# An antibody Fv against the RNA-binding protein Hfq

A phenylalanine on a helix of Hfq, a bacterial RNA chaperone, lay between the heavy (VH) and light (VL) chains of the starting antibody, touched by both.

Target sequence: MSNKGQTLQDPFLNTLRKEHVPVSIYLVNGIKLQGQIESFDQYVVLLRNTVTQMVYKHAISTVVPARAVNFQVEVPAE

Starting design: VH: EVQLLESGGGLVQPGGSLRLSCAASGFTFSDYNMNWVRQAPGKGLEWVSSIIKGGSNTYYADSVKGRFTISRDNSKNTLYLQMNSLRAEDTAVYYCAGAGFTGAMDVWGQGTTVTVSS VL: DIQMTQSPSSLSASVGDRVTITCRSSQRIGAALNWYQQKPGKAPKLLIFVANFLVSGVPSRFRGSGSETDFTLTISGLQPEDSATYYCQQFLSFPFTFGGGTKVEIK

Predicted complex (target, then binder):
């Protein structure tokens, strides 16, 4: 019964940031951005490639990693 | 509590129409990409349709294009599926499912049953 | 369209066994692969997303692995409550597609 849908997103972003995984960020307007997650907070994701871009989370449709992440032993936030 | 609750299923004759609704609560509905996934009796899962957050981009399985229309009303936290020209092969349990930006359907309703039979 | 081929279609195993379910895509999909568990009469439940991310609250005996075209769900130390049907699903491109499912039964 319990669903933690919204709780998946921050641990997902944090793992991608920590593991330096290249990502594609698809925006709701169809634009695709590429880079690595440098940092994020409640409202924005900082995406780094040749420069650092601030991407508003509200504008993000999907974040797709370019490769499978070797998941760390560390347990996600409890 | 995060919930999705489907309604509007029933028995309908071939060629008929139904409108399914899915009421969302306990999460920010407008931040989710929403999906309809169906399951025929004794069969596997089949993706039917998606609508991206923002509401302007919709996608359909080939088997339902031109007959089904997905829509959402973010002010009512409700997802819809208008099903027209129903066929026997549309008989299934229809699930409403939501995905955040992970690309995974992490919120599911319990389904509503559609039976298309003469 | 990207076809997902899942094997085996069913299996029977004892409590404590290691169970392996495979999923193959007809095209390279990177890591854009999810795993769902469905018990009879219930809605599917997400277990693993983006190939190998374990959903919070899902037992650590579940593990996802693989990339590109070949993916594996492993249950290490099968429990009675793991009796269910498991589905893989690609989300790289529309139409999203599911594997045919693997029914896991306890001997």
């Amino acid at each position: 019964m319990s669903n933690k849908g919204q709780t998946l997103q921050d641990p997902f972003l944090n793992t991608l940031r920590k593991e330096h995984v290249p990502v594609s960020i698809y925006l709701v307007n169809g634009i695709k951005l590429q880079g690595q997650i440098e940092s994020f907070d409640q409202y924005v994701v900082l995406l780094r490639n040749t420069v650092t871009q601030m991407v508003y989370k509200h504008a993000i449709s999907t974040v797709v990693p370019a490769r499978a992440v070797n998941f760390q032993v560390e347990v996600p936030a409890e | 509590e995060v919930q999705l609750l489907e309604s509007g299923g029933g028995l309908v004759q071939p060629g008929g129409s139904l409108r399914l609704s899915c009421a969302a609560s306990g999460f920010t509905f407008s931040d989710y990409n929403m999906n309809w996934v169906r399951q025929a009796p004794g069969k596997g899962l089949e993706w039917v349709s998606s609508i991206i957050k923002g509401g302007s981009n919709t996608y359909y399985a080939d088997s339902v294009k031109g007959r089904f229309t997905i829509s959402r009303d973010n002010s009512k936290n409700t997802l819809y599926l208008q099903m027209n020209s129903l066929r026997a092969e549309d008989t299934a349990v229809y699930y409403c499912a939501g995905a955040g930006f992970t690309g995974a359907m992490d919120v599911w309703g319990q389904g509503t049953t559609v039976t298309v039979s003469s | 369209d990207i076809q997902m081929t899942q094997s085996p279609s069913s299996l029977s195993a004892s409590v404590g066994d290691r169970v392996t379910i495979t999923c193959r895509s007809s095209q390279r999909i990177g890591a854009a692969l999810n795993w769902y568990q469905q018990k009879p009469g219930k809605a599917p439940k997400l277990l693993i997303f983006v190939a190998n991310f374990l959903v919070s609250g899902v037992p650590s005996r579940f593990r996802g692995s693989g990339s590109e075209t070949d993916f594996t769900l492993t249950i290490s130390g099968l429990q009675p409550e793991d009796s269910a049907t498991y589905y893989c699903q690609q989300f790289l491109s529309f139409p999203f597609t599911f594997g045919g499912g693997t029914k896991v039964e306890i001997k």

All structures were computed, and every verdict on binding came from a prediction of the interface, not a measurement. Numbering runs sequentially along each chain. Antibody residues carry VH or VL; the rest, including that phenylalanine, F12, belong to Hfq.

## The helix face and neighboring strand

The first candidate combined VL F49V, VL F53H and VL V55F. VL F49 had touched L8 and F12, VL F53 had touched F12, T15, V69 and F71, and VL V55 had touched L8. The replacements severely compromised predicted affinity. No reliable pose emerged, perhaps because the aromatic cover over F12 had thinned.

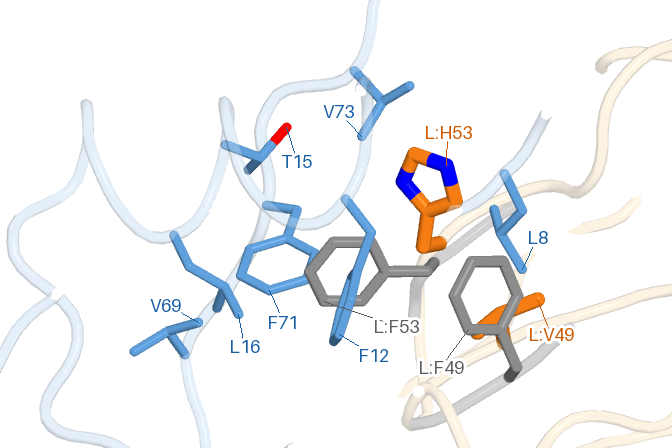
VL F53H and VL F49V near L8, F12, T15 and F71, with old side chains gray, new ones orange and target residues blue. Each close-up shows one of several predicted models, with close polar atoms joined by dashes; the description keeps to bonds found in a majority of the models.

Next came VH N57I, VH F101L and VL G30L. VH N57 had grazed V28, and VL G30 had no lasting contact. VH F101 had lain against Q9, F12, L13, I60, T62 and V63, hydrogen-bonding backbone to backbone with V63. The takeaway was that predicted binding improved, and this became the best design so far. VH L101 kept all those contacts except T62, VH I57 reached N29, and VL L30 reached A66. Leucine may have suited the largely nonpolar pocket, or the added edge contacts may have helped.

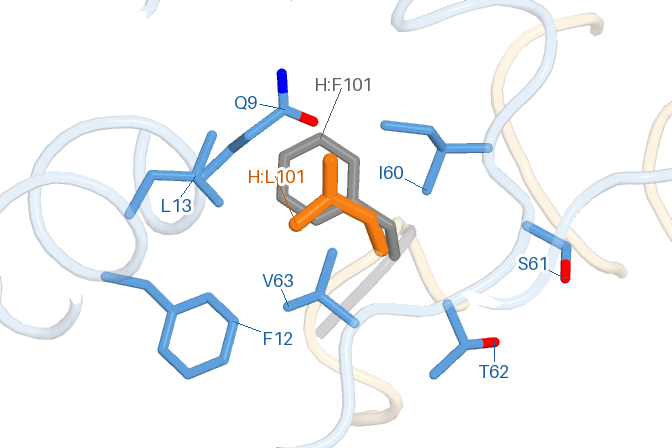
VH F101L among Q9, F12, L13, I60 and V63.

Built on that design, a candidate carried VH F27L, VH K53I and VL F49Y. VH F27 had brushed N3, and VL F49 had touched L8, F12 and V75. VH K53 had rested against V28, H58 and I60, hydrogen-bonding to the K57 and I60 backbone. I'd call this a heavy loss for predicted binding. The pose was uncertain; isoleucine's lack of a side-chain hydrogen-bond donor was one plausible cause.

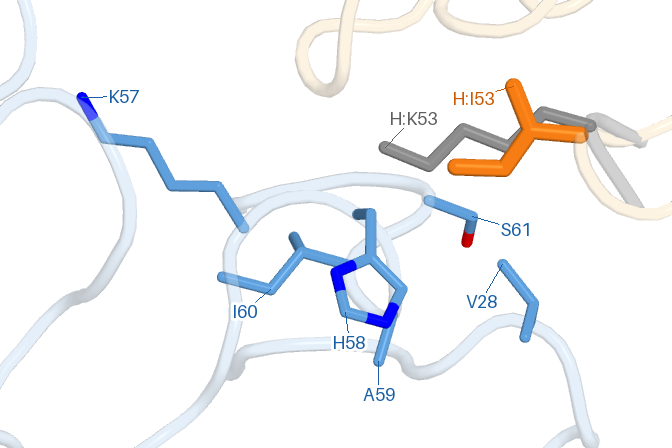
VH K53I, laid onto the earlier pose, near V28, K57 and I60.

VH T102W, VL A31E and VL V55F replaced residues touching, respectively, L8 and F12, A68, and L8. Predicted binding moved sharply downward. The complex could not be placed reliably, possibly because the larger rings crowded the helix.

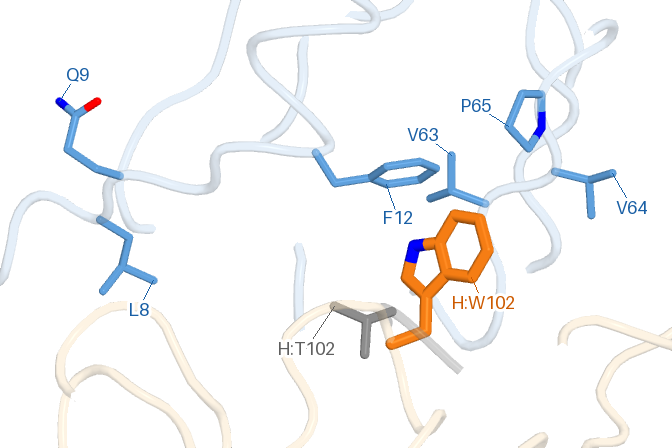
VH T102W beside L8, Q9 and F12.

VH L101W altered the pocket residue, alongside VL L54M and VL V55A. VL L54 had touched E74 and paired its backbone with V73 and V75; VL V55 had met L8. Carrying these, the binder was greatly impaired in predicted binding against the best design so far. VH W101 gained K57 and a hydrogen bond to the I60 backbone but lost F12. Both VL positions disengaged and VH T102 left L8, suggesting a looser hold on helix and tail.

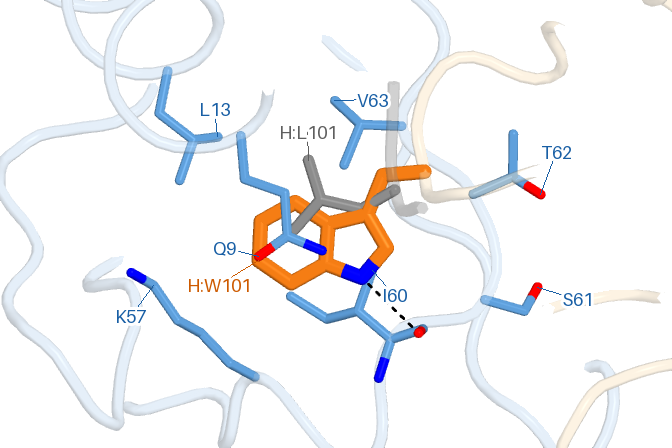
VH L101W among Q9, L13, K57, I60 and V63.

## The C-terminal tail and the pocket

Another candidate joined VH G26S, VH T102A and VL N52G. VH G26 had skimmed N3, and VH T102 had touched L8 and F12. VL N52 had hydrogen-bonded along V69, F71, Q72 and V73. The replacements compromised predicted affinity. VL G52 kept only a backbone bond to F71, VH A102 kept only F12, and VH L101 lost I60. These losses probably outweighed gains at S61 and T62.

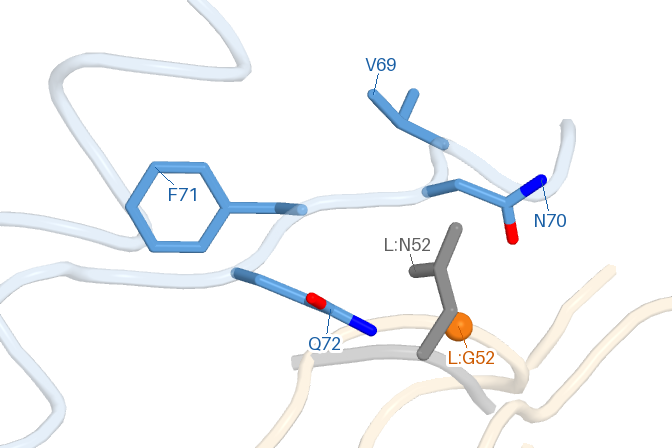
VL N52G beside V69, F71 and Q72.

VH K53W, VL V50Y and VL L54Y put aromatics where lysine had bonded to K57 and I60, valine had touched F12 and P65, and leucine had followed V73 to V75. The takeaway was that predicted binding deteriorated badly. No trustworthy pose formed; crowding or the missing lysine amine could have been responsible.

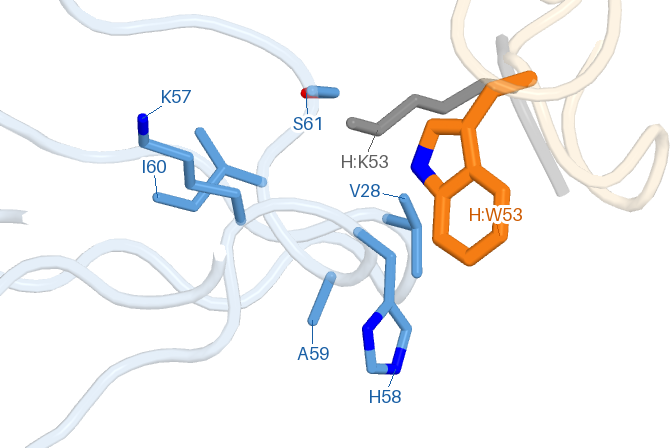
VH K53W, laid onto the earlier pose, near V28, K57 and I60.

VL L30H, VL N52I and VL S56G changed the A66 contact, the asparagine bonded to the tail, and a serine bonded to V75 and A77. I'd call the set a major setback for predicted binding. VL H30 added a hydrogen bond to the A66 backbone, but VL I52 merely touched V69 and VL G56 let go. The tail seemed to need polar partners for its exposed backbone.

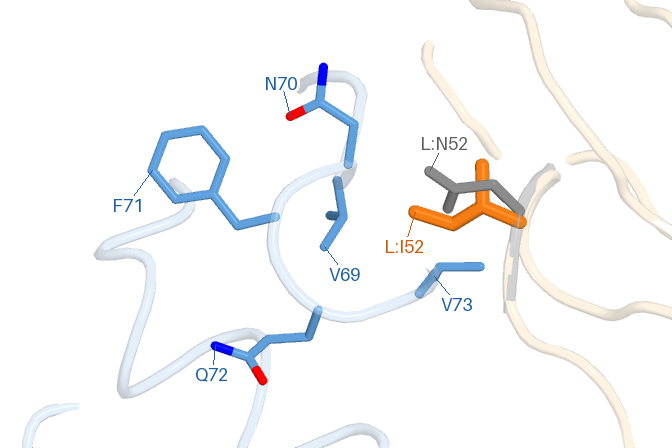
VL N52I beside V69, F71, Q72 and V73.

VH L101Q, VH D106N and VL V50I replaced the pocket leucine, an aspartate against L8, and the valine against F12 and P65. In summary, predicted binding fell steeply. The pose was unresolved, and a polar amide may have fitted poorly among L13, I60 and V63.

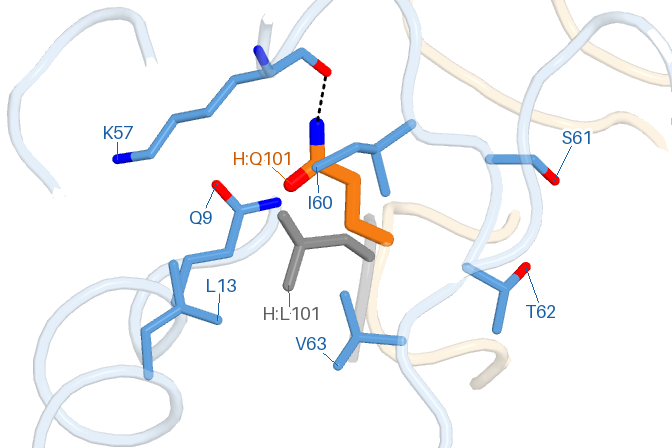
VH L101Q among L13, I60 and V63.

VH L101R came with VL F53P and VL L54N. Besides the pocket, this changed a ring touching F12, T15, V69, V73 and V75, and the neighboring leucine paired with the tail. With these, the binder was severely impaired in predicted binding. There was no dependable pose. Burying a charge was probably costly, and proline may have distorted the VL loop.

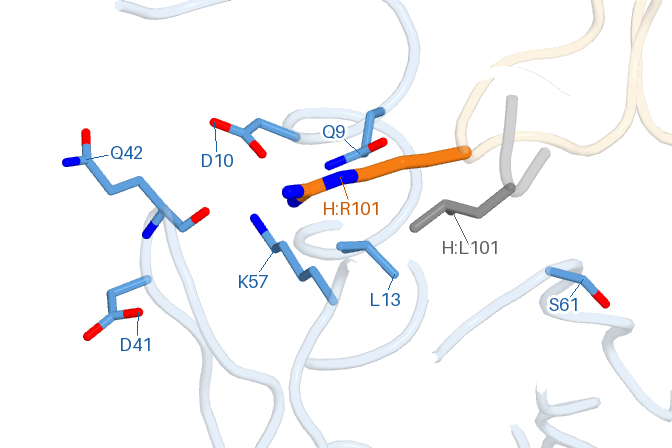
VH L101R, laid onto the earlier pose, near Q9, D10, L13 and D41.

## The rim and the pocket

VH T28S, VH Y32E and VL A31T replaced residues that had grazed N3, grazed Q6 and touched A68, respectively. They strongly compromised predicted affinity. Yet VH E32 formed a salt bridge with K4, and VL T31 bonded to the P65 backbone and reached R67. VH T102 lost L8, but the contacts did not explain so large a drop.

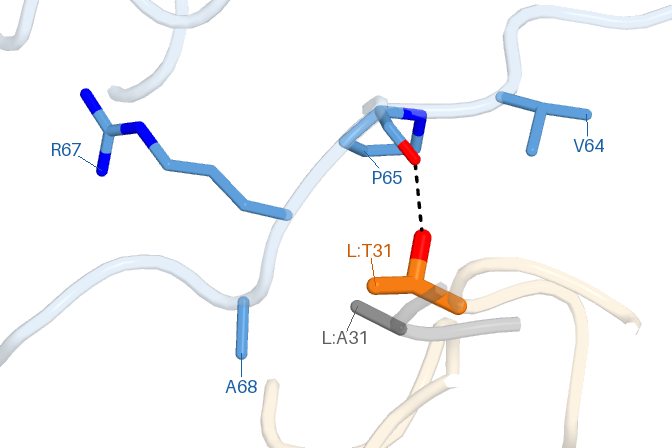
VL A31T beside P65, R67 and A68.

VH Y32L and VH I52F changed glancing contacts, with Q6 and with V28 and S61, while VL L30E changed the leucine against A66. The takeaway was a steep deterioration in predicted binding. No convincing pose remained; glutamate may have been a poor partner for the nonpolar A66.

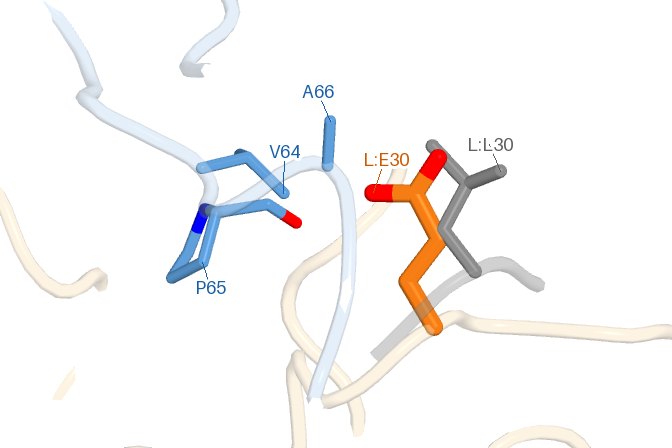
VL L30E beside V64, P65 and A66.

VH L101W returned to the pocket with VH G26T, near N3, and VL S56Y, where serine had held V75 and A77. I'd call this a large loss for predicted binding. VH W101 again gained K57 and lost F12, VH T102 again left L8, and VL Y56 released the tail. The repeated pattern suggested that tryptophan disturbed the fit against the helix.

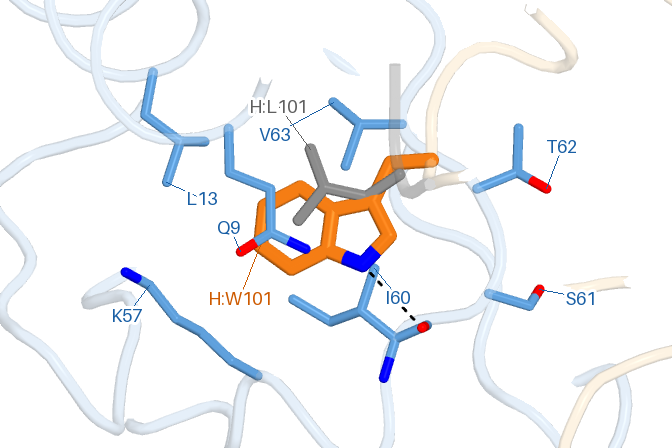
VH L101W among Q9, L13, K57, T62 and V63.

VH L101F restored the original pocket residue, alongside VH G26R and VH I52T, where the old residues had brushed N3, and V28 and S61. The predicted direction was sharply downward. VH R26 made no lasting contact, and VH T52 only skimmed V28. VH F101 reached K57 and T62 but missed F12. It had touched F12 in the starting design, so ring size alone could not explain this.

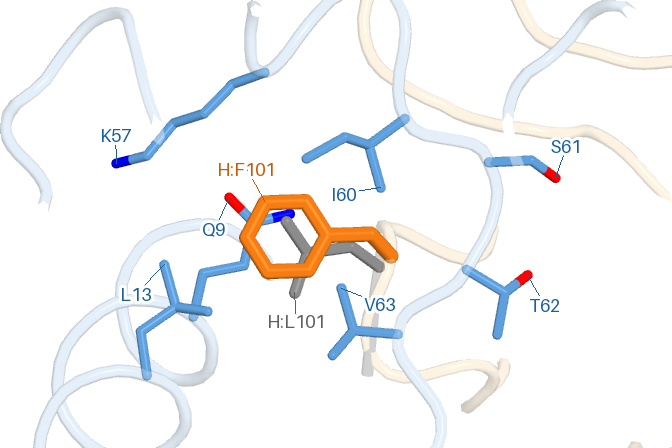
VH L101F among Q9, L13, K57, I60 and V63.

## The helix face and the CDR3 loops

VH T28D, VH T102D and VH D106S replaced residues that had grazed N3, touched L8 and F12, and touched L8, respectively. Carrying them, the binder was heavily impaired in predicted binding. VH D102 kept F12, but it, VH S106 and VL V55 all lacked contact with L8. Uncovering that leucine and placing a charge beside F12 were likely penalties.

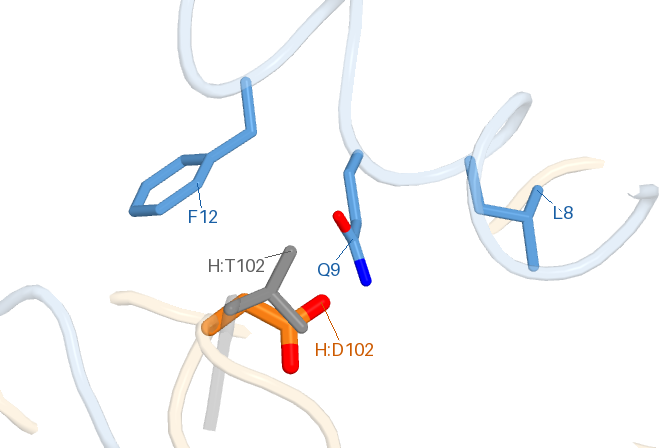
VH T102D beside L8, Q9 and F12.

VL F49H, VL N52M and VL L92I changed the ring against L8, F12 and V75, the asparagine bonded to the tail, and a leucine skimming V64. The replacements greatly compromised predicted affinity. The pose was indeterminate. Like glycine and isoleucine, methionine lacked the amide that apparently helped secure the tail.

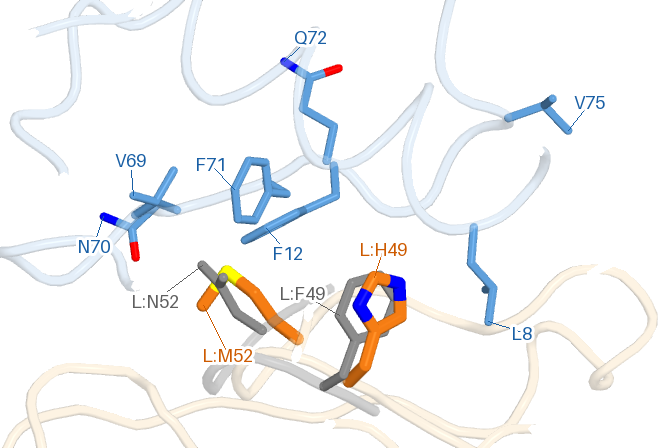
VL N52M and VL F49H near L8, F12, V69, F71 and V75.

VH D106Y, VL F49L and VL S56M replaced the aspartate against L8, that same ring, and the serine holding V75 and A77. The takeaway was that predicted binding deteriorated drastically. No pose could be trusted; disturbing helix and tail contacts together may have been too much.

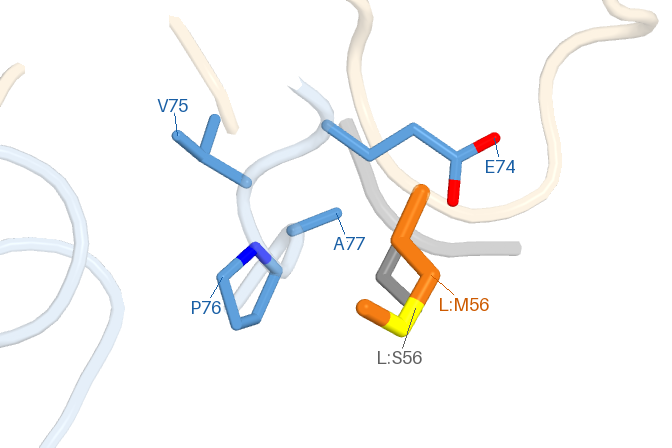
VL S56M beside E74, V75, P76 and A77.

VH A104G, VL L92F and VL F96L altered residues with no lasting target contact, apart from VL L92 brushing V64. I'd call the set a winner for predicted binding, and it became the best design so far. None of the new residues held the target. Elsewhere, VH D31 bonded to Q6, VH K53 reached S61 and VL F91 reached T62, while VL F53 lost V69. The effect was presumably indirect, perhaps through repacking between the CDR3 loops.

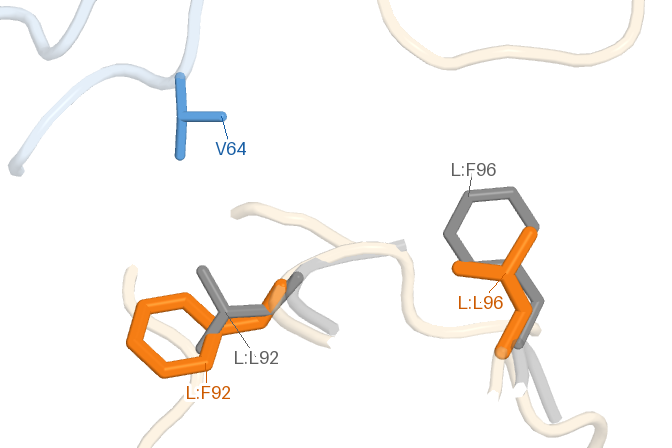
VL L92F and VL F96L, with V64 of the target.

## What the predictions favored

The best design overall carried VH N57I, VH F101L, VH A104G, VL G30L, VL L92F and VL F96L. Its modelled interface was confident, and its predicted binding far exceeded the start's.

Final design: VH: EVQLLESGGGLVQPGGSLRLSCAASGFTFSDYNMNWVRQAPGKGLEWVSSIIKGGSITYYADSVKGRFTISRDNSKNTLYLQMNSLRAEDTAVYYCAGAGLTGGMDVWGQGTTVTVSS VL: DIQMTQSPSSLSASVGDRVTITCRSSQRILAALNWYQQKPGKAPKLLIFVANFLVSGVPSRFRGSGSETDFTLTISGLQPEDSATYYCQQFFSFPLTFGGGTKVEIK

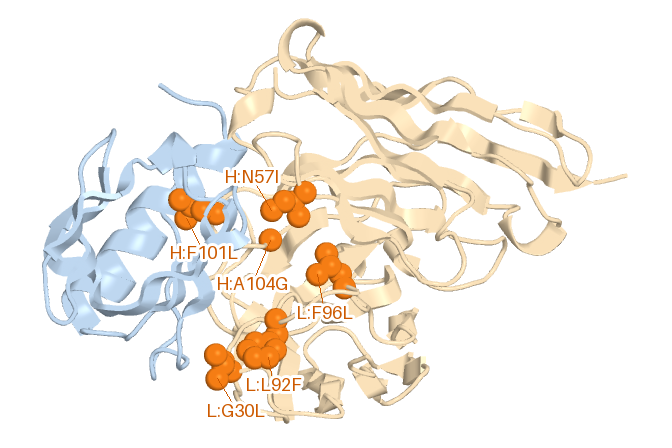
The final complex, with Hfq pale blue, the antibody pale orange and side chains differing from the start as orange spheres.

Because replacements always came in groups, preferences at single positions remained inferences. The predictions favored leucine at VH 101, between the helix and V63. Around L8 and F12, they favored phenylalanines at VL 49 and VL 53, with compact residues at VL 50, VL 55 and VH 102, and aspartate at VH 106. Exposed target backbone was best served by VH K53 at K57 and I60, and by VL N52, VL L54 and VL S56 along the tail.

They disfavored tryptophan or polar residues at VH 101, bulkier or charged replacements against the helix, and losing the hydrogen bonds to the tail. Extra polar contacts at the rim were not enough to raise predicted binding.